# Side-chain changes in a minibinder against a stress-response A/B barrel protein

The target is a bacterial stress-response A/B barrel domain-containing protein.

Target sequence: MIRHTVAFRLKHEVGSAEETSFLADALVLAKIPSVRNFEQLRQTSPKNDFTVGFSMEFDDQAGYDTYNLHPLHVAFVRDRWMPEVADFLEIDYTRL

Starting binder sequence: SDEEKEKKELKEYIKRFKKAAKKAIKLLKKFIKKNGGKASEEEKKALSILRDILSSLSSKDFDSTADLADELHDLAKDNPEFIPLVKLFSP

The predicted pose of the binder on its target:
Amino acid sequence: MIRHTVAFRLKHEVGSAEETSFLADALVLAKIPSVRNFEQLRQTSPKNDFTVGFSMEFDDQAGYDTYNLHPLHVAFVRDRWMPEVADFLEIDYTRL
Amino acid sequence: SDEEKEKKELKEYIKRFKKAAKKAIKLLKKFIKKNGGKASEEEKKALSILRDILSSLSSKDFDSTADLADELHDLAKDNPEFIPLVKLFSP
Repeated sequence: MIRHTVAFRLKHEVGSAEETSFLADALVLAKIPSVRNFEQLRQTSPKNDFTVGFSMEFDDQAGYDTYNLHPLHVAFVRDRWMPEVADFLEIDYTRL
Repeated sequence: SDEEKEKKELKEYIKRFKKAAKKAIKLLKKFIKKNGGKASEEEKKALSILRDILSSLSSKDFDSTADLADELHDLAKDNPEFIPLVKLFSP
């Protein structure tokens, strides 16, 4: 099991219509067959400047690779992620 | 101010994606070296795309930046060893 997380900040203000639209469109990532337990999260720690997080799971690396190559992921990256993200940090986990 | 915040966010965007492209070039050069030092046609194409991403970021041509990242992704569909490069630009 791989836990994939991304903390990020958008060019849009927290609570804006633009943030809401971005997060609504990002729900397409949950439709990718290999994605389990997709969550959109508010980042609340004062220790960093990120405002949003995604969390999801894959059964194995093969499922994770299909996510990275999936047409829905590609389209989201091209149409929303690259134009609208200001900064991000990926942290992936496996069980100890 | 709104103008000052937008300028800061643009600089952070450029910095973040330049970092991703530079990491991707470094990884690709490691792959080429590990495989005998001669770049394949696909590796030459990936390197060209990554260099063009850096150039597009420097010129603030962000539509080209996104298109070039999409081209790199298309290349990875037939060349799975390039998936680590694509990951550096995506959620």

All structures and outcomes here are computed predictions, and none has been confirmed by experiment.

## E12Q+A76Y+P91R

The modeled complex suggests that E12Q+A76Y+P91R greatly loosens binding compared with the reference, meaning the best design so far, here the starting binder. In the reference, binder Glu12 forms a salt bridge with target Arg9, and binder Ala76 only grazes target Leu69. The binder's last residue, Pro91, nestles among target His73, Phe76, Val77 and Trp81, and its backbone hydrogen-bonds to target Tyr67 and His73. The mutant cannot be placed reliably on the target, and the loss cannot be assigned to one change. None is kept.

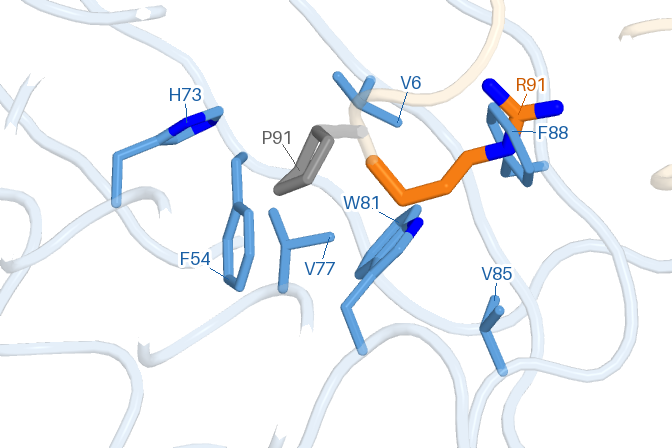
P91R, with the mutant laid onto the reference pose, showing the old side chain in gray, the new one in orange, and target residues including His73, Val77 and Trp81 in blue. Only one of the repeated predictions is pictured each time, with dashes for its possible hydrogen bonds; the discussion ignores those that don't recur across predictions.

## F17N

Mutant F17N, assessed against the target, shows a predicted loss in affinity. Phe17, on binder helix 1, rests against a hydrophobic patch made of target Met82, Val85 and Phe88. A small, polar asparagine is probably a poor partner for that patch, although the mutant's placement is too uncertain to show its contacts. Phe17 stays.

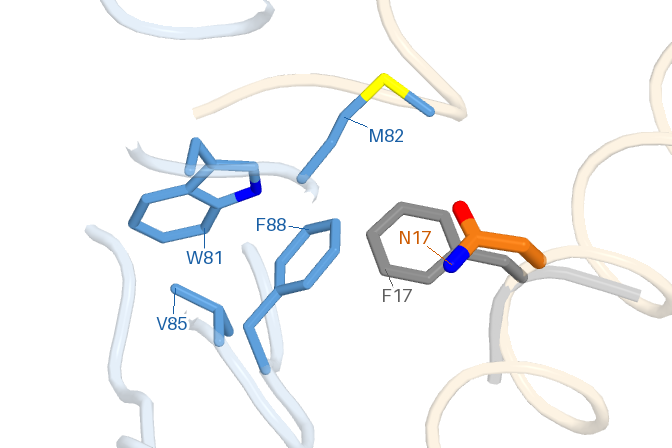
F17N beside target Trp81, Met82, Val85 and Phe88.

## P91F

The P91F mutation is predicted to compromise affinity severely. Phenylalanine is hydrophobic, like much of the target pocket around binder Pro91, yet no dependable bound arrangement emerges. The pocket may lack room for the larger ring, or the end of the binder may need proline's constrained backbone. The change is dropped.

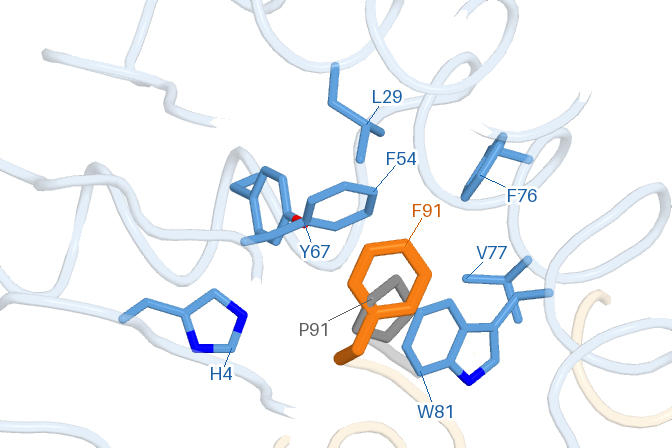
P91F among target residues including Tyr67, Phe76, Val77 and Trp81.

## H73F

What H73F does to predicted binding is leave it about as it is. Binder His73, on helix 3, hydrogen-bonds to the backbone of target Asn68 and touches target Leu69 and Val74. Phenylalanine gives up that bond and lies against the target's own His73, Val74 and Val77. Nonpolar contact seems to make up for the lost polar one, and the reference stands.

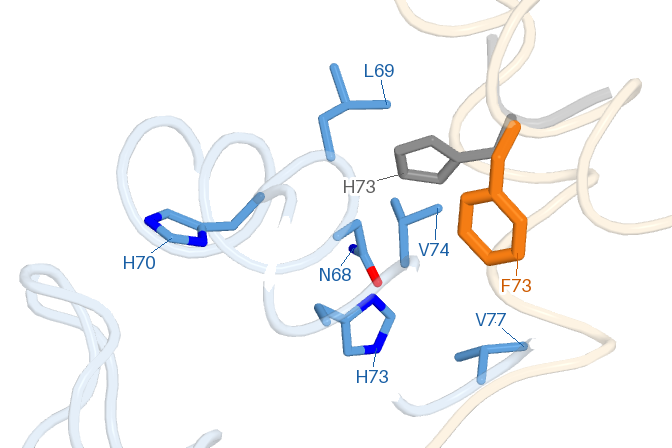
H73F near target Asn68, Leu69, His73, Val74 and Val77.

## A66I

When you put A66I into the binder, computed affinity rises sharply. Ala66, on binder helix 3, hardly reaches target Arg78 and Met82, whereas isoleucine presses against both and against target Pro83. The larger branched side chain probably fills a gap and buries nonpolar surface. The gain comes even though binder Lys87 loses its salt bridge to target Asp92 and binder Ser90 leaves target Val77. This mutant becomes the reference.

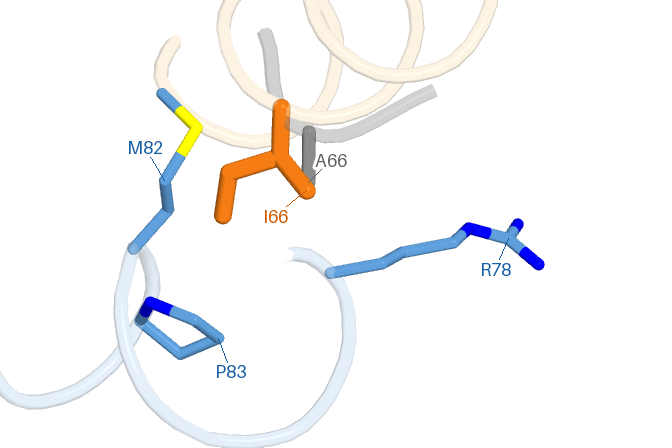
A66I with target Arg78, Met82 and Pro83.

## F17I+I66A+H73F

Modeling suggests that F17I+I66A+H73F binds far more loosely than the new reference. Binder Ile17 keeps target Met82 but misses Val85 and Phe88, while binder Ala66 only skims target Arg78. Binder Phe73 adds contact with target Val77. Undoing A66I probably costs a good deal, and the smaller residue at binder position 17 may add to it, but this mutant does not separate them. It is set aside.

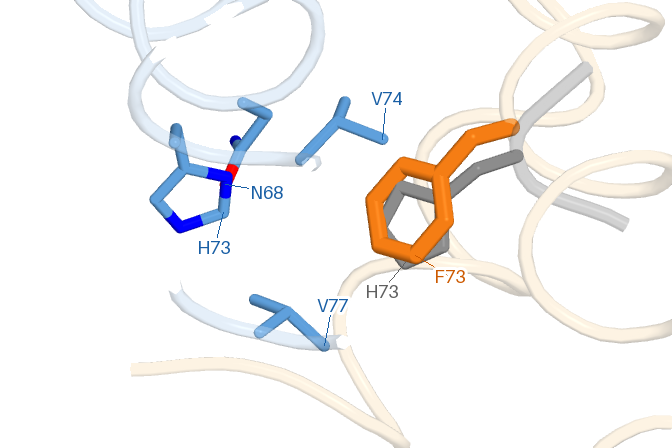
The H73F change of this mutant, with target Asn68, His73, Val74 and Val77.

## K87R

Mutant K87R shows essentially no change in predicted affinity. In the reference, Lys87 on binder helix 4 leans on target Tyr64 and Asn68. Arginine hydrogen-bonds to target Tyr64 and forms salt bridges with target Glu90 and Asp92. Meanwhile, binder Pro91 loses its backbone bond to target His4 and its contact with target Val77, which may offset the new pairings. The reference keeps lysine.

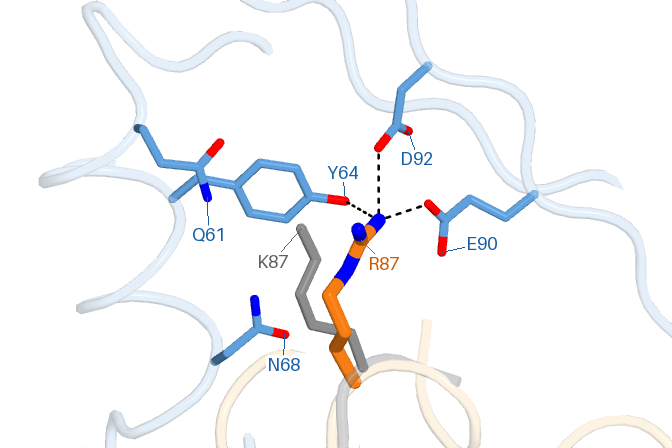
K87R with target Gln61, Tyr64, Asn68, Glu90 and Asp92.

## R16L

The R16L mutation is expected to leave affinity about the same. Binder Arg16 forms a salt bridge with target Asp87, lies against target Phe88 and hydrogen-bonds to its backbone. Leucine makes neither polar interaction but touches both residues, suggesting that nonpolar contact serves about equally well here. The change is not adopted.

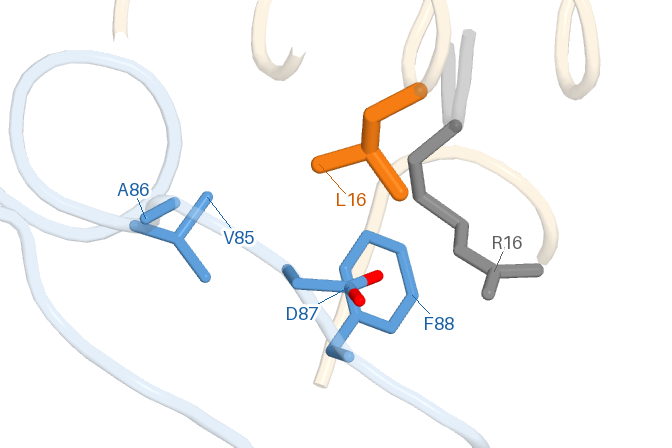
R16L alongside target Val85, Ala86, Asp87 and Phe88.

## Y13D

What Y13D does to modeled binding is weaken it greatly. Binder Tyr13 sits against target Lys11 and Val85 and hydrogen-bonds to the backbone of target Met82. Aspartate replaces all of this with a salt bridge to that lysine. The salt bridges from binder Lys5 to target Glu13 and from binder Glu12 to target Arg9 also disappear. A charge pair apparently cannot stand in for the tyrosine's reach and surface, so Tyr13 stays.

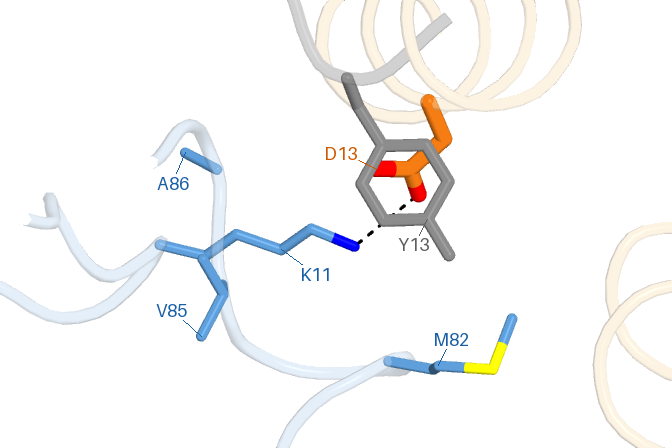
Y13D with target Lys11, Met82, Val85 and Ala86.

## F17V

When you put F17V into the binder, predicted affinity falls steeply. Where phenylalanine spans target Met82, Val85 and Phe88, valine makes no lasting contact. Hydrogen bonds from binder Arg16 to target Phe88 and from binder Phe89 to target Trp81 are also lost. Being hydrophobic seems insufficient here unless the side chain is large enough to reach the patch. The reference is unchanged.

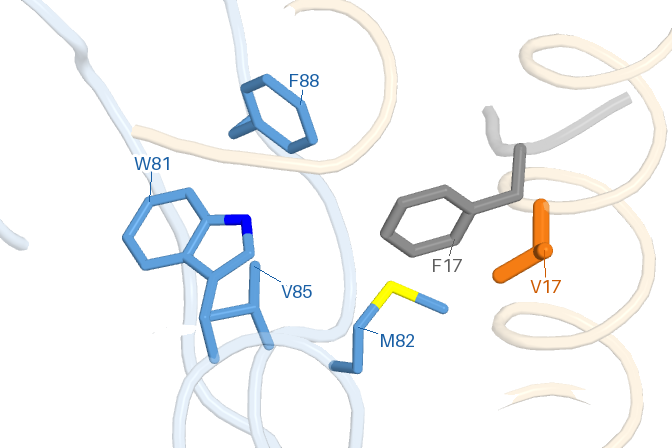
F17V with target Trp81, Met82, Val85 and Phe88.

## K5R+F17V+P91E

The prediction for K5R+F17V+P91E is much looser binding than the reference. No trustworthy complex results, so it is unknown whether binder Arg5 keeps the salt bridge that lysine makes with target Glu13. F17V is very costly alone and could explain the result, while P91E would also bring a charged side chain to a largely nonpolar pocket. All three changes are discarded.

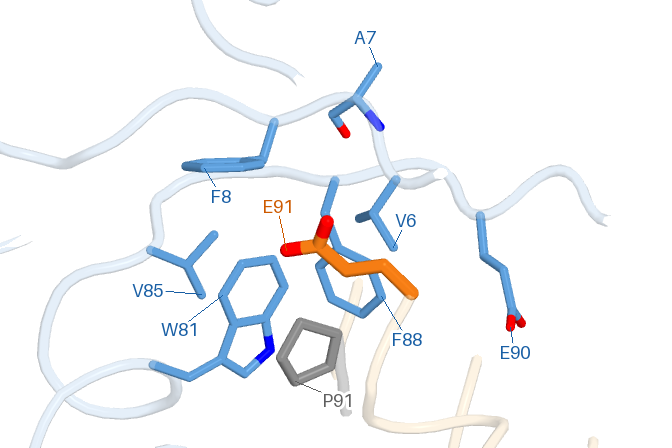
P91E, with the mutant laid onto the reference pose, near target residues including Phe8, Trp81, Phe88 and Glu90.

## A69V+H73F+K87R

Mutant A69V+H73F+K87R, assessed against the target, shows a predicted gain in affinity. Binder Val69 touches target Met82, as alanine does in the reference, but offers more nonpolar surface. Binder Phe73 extends contact from target Val74 to target His73 and Val77, and binder Arg87 again engages target Tyr64, Glu90 and Asp92.

H73F and K87R are each about neutral alone on the designs where they are tried, and A69V is never tried alone. The gain could therefore come from the valine or from the combination. All three changes are carried forward in the new reference.

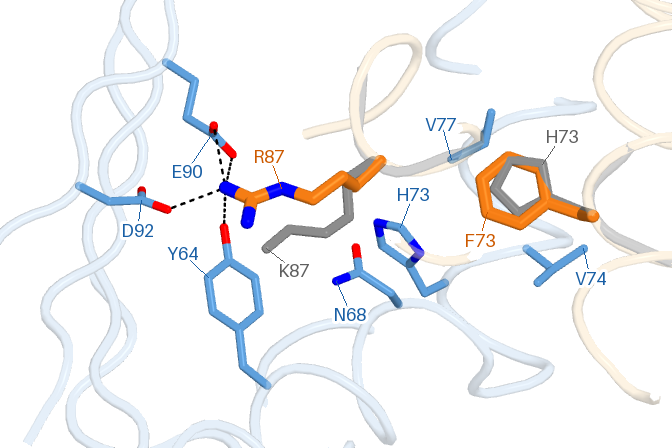
K87R and H73F with target Tyr64, Asn68, His73, Val74, Val77, Glu90 and Asp92.

## Y13F+R16Q+F17L

The Y13F+R16Q+F17L combination is predicted to compromise affinity heavily. Without a hydroxyl, binder Phe13 loses the bond to the backbone of target Met82. Binder Gln16 only brushes target Asp87 and Phe88, and binder Leu17 holds target Met82 but not Val85 or Phe88. Contact thins at all three helix 1 positions, so no single change can be blamed. None is retained.

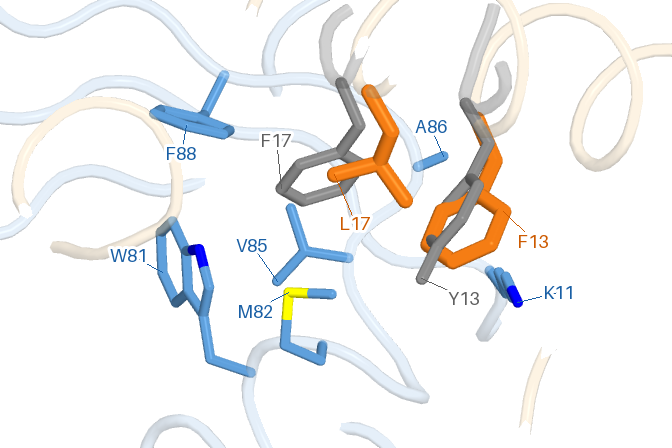
Y13F and F17L near target Lys11, Met82, Val85 and Phe88.

## R16L on the updated reference

The computed effect of R16L is again to leave binding about as it is. Leucine trades arginine's polar bonds for close contact with target Asp87 and Phe88, and binder Arg87 picks up contact with target Asn68. The same outcome in two backgrounds suggests that binder position 16 does not need a charge. Arg16 remains.

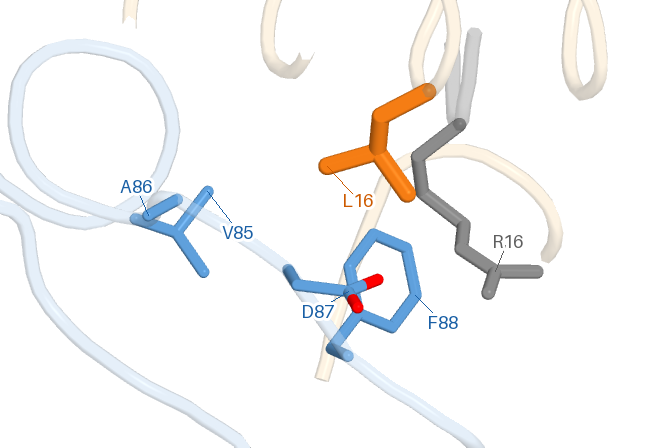
R16L next to target Val85, Ala86, Asp87 and Phe88.

## K77E+F89Q+S90V

When you put K77E+F89Q+S90V into the binder, modeled affinity drops a long way. Binder position 77 stays at the fringe of target Leu69, and binder Val90 touches target Val77 as serine does. Binder Gln89 loses the backbone hydrogen bond to target Trp81, while binder Pro91 lets go of target Tyr67 and Phe76. The binder's tail appears to be unseated, though the responsible change is not isolated. The mutant is rejected.

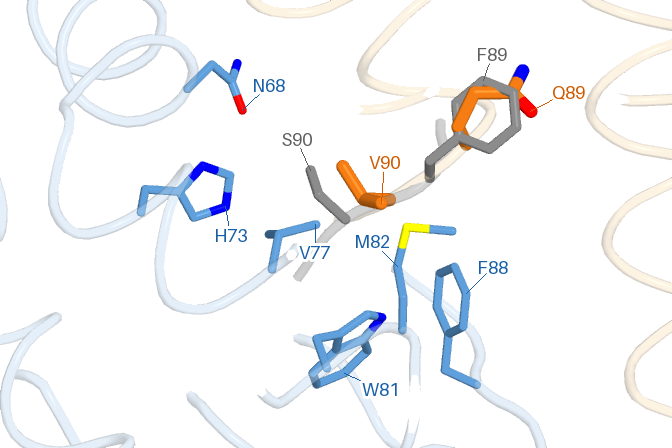
S90V and F89Q near target His73, Val77, Trp81 and Phe88.

## P91T

The modeled complex suggests that P91T loosens binding. Threonine keeps proline's backbone bonds and its contacts with target Phe76 and Trp81, and even adds a backbone bond to target His4, so its own contacts do not explain the loss. Elsewhere, binder Phe73 parts from target His73 and binder Ser90 from target Val77, hinting that proline's rigidity helps position this region. Pro91 stays.

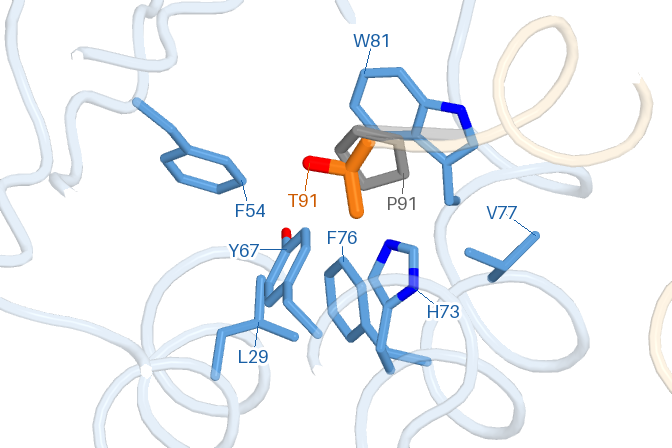
P91T among target residues including Tyr67, His73, Phe76 and Trp81.

## K77A

Mutant K77A shows no real change in predicted affinity. Whether lysine or alanine, binder position 77 makes only glancing contact with target Leu69, so shortening it probably removes little from the interface. The reference stands.

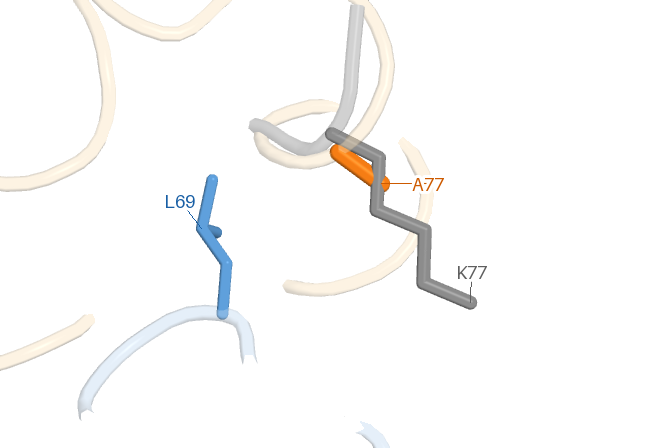
K77A beside target Leu69.

## The resulting design

The best design overall is A66I+A69V+H73F+K87R. It is predicted to bind far better than the starting binder, and its interface is modeled with confidence.

Final binder sequence: SDEEKEKKELKEYIKRFKKAAKKAIKLLKKFIKKNGGKASEEEKKALSILRDILSSLSSKDFDSTIDLVDELFDLAKDNPEFIPLVRLFSP

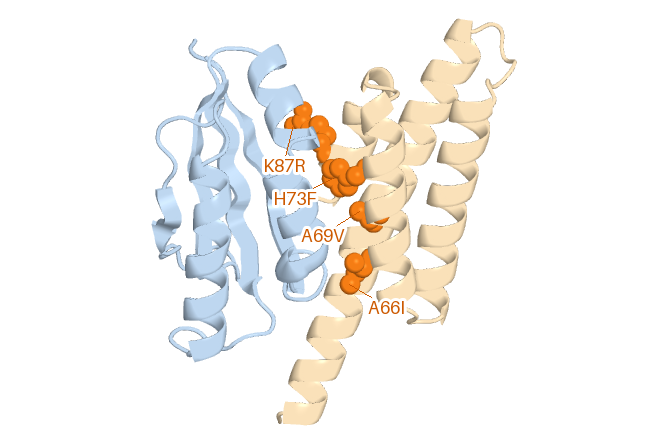
The whole final complex, with the target in pale blue, the binder in pale orange and the side chains that differ from the start as orange spheres.

## What this target wants from a binder

The predictions favor thorough coverage of the target's hydrophobic surface at Met82, Pro83, Val85 and Phe88. On the binder, that means tyrosine at 13 for its ring and hydrogen bond, phenylalanine at 17 for its reach, and a bulky aliphatic residue at 66, where isoleucine gives the only gain traced to a single change. They also favor keeping the binder's Phe89, Ser90 and Pro91 tail, with proline seated against target Phe76 and Trp81.

Binder Val69, Phe73 and Arg87 are favored as a set, offering nonpolar contact around target Met82 and Val77 and a positive charge for target Glu90 and Asp92. Binder position 16 accepts arginine or leucine, and position 77 lysine or alanine.

The predictions argue against smaller or polar residues at binder position 17, aspartate at 13, a return to alanine at 66, and replacing Pro91. Added salt bridges alone bring no predicted gain in these mutants, and should not come at the cost of close hydrophobic fit.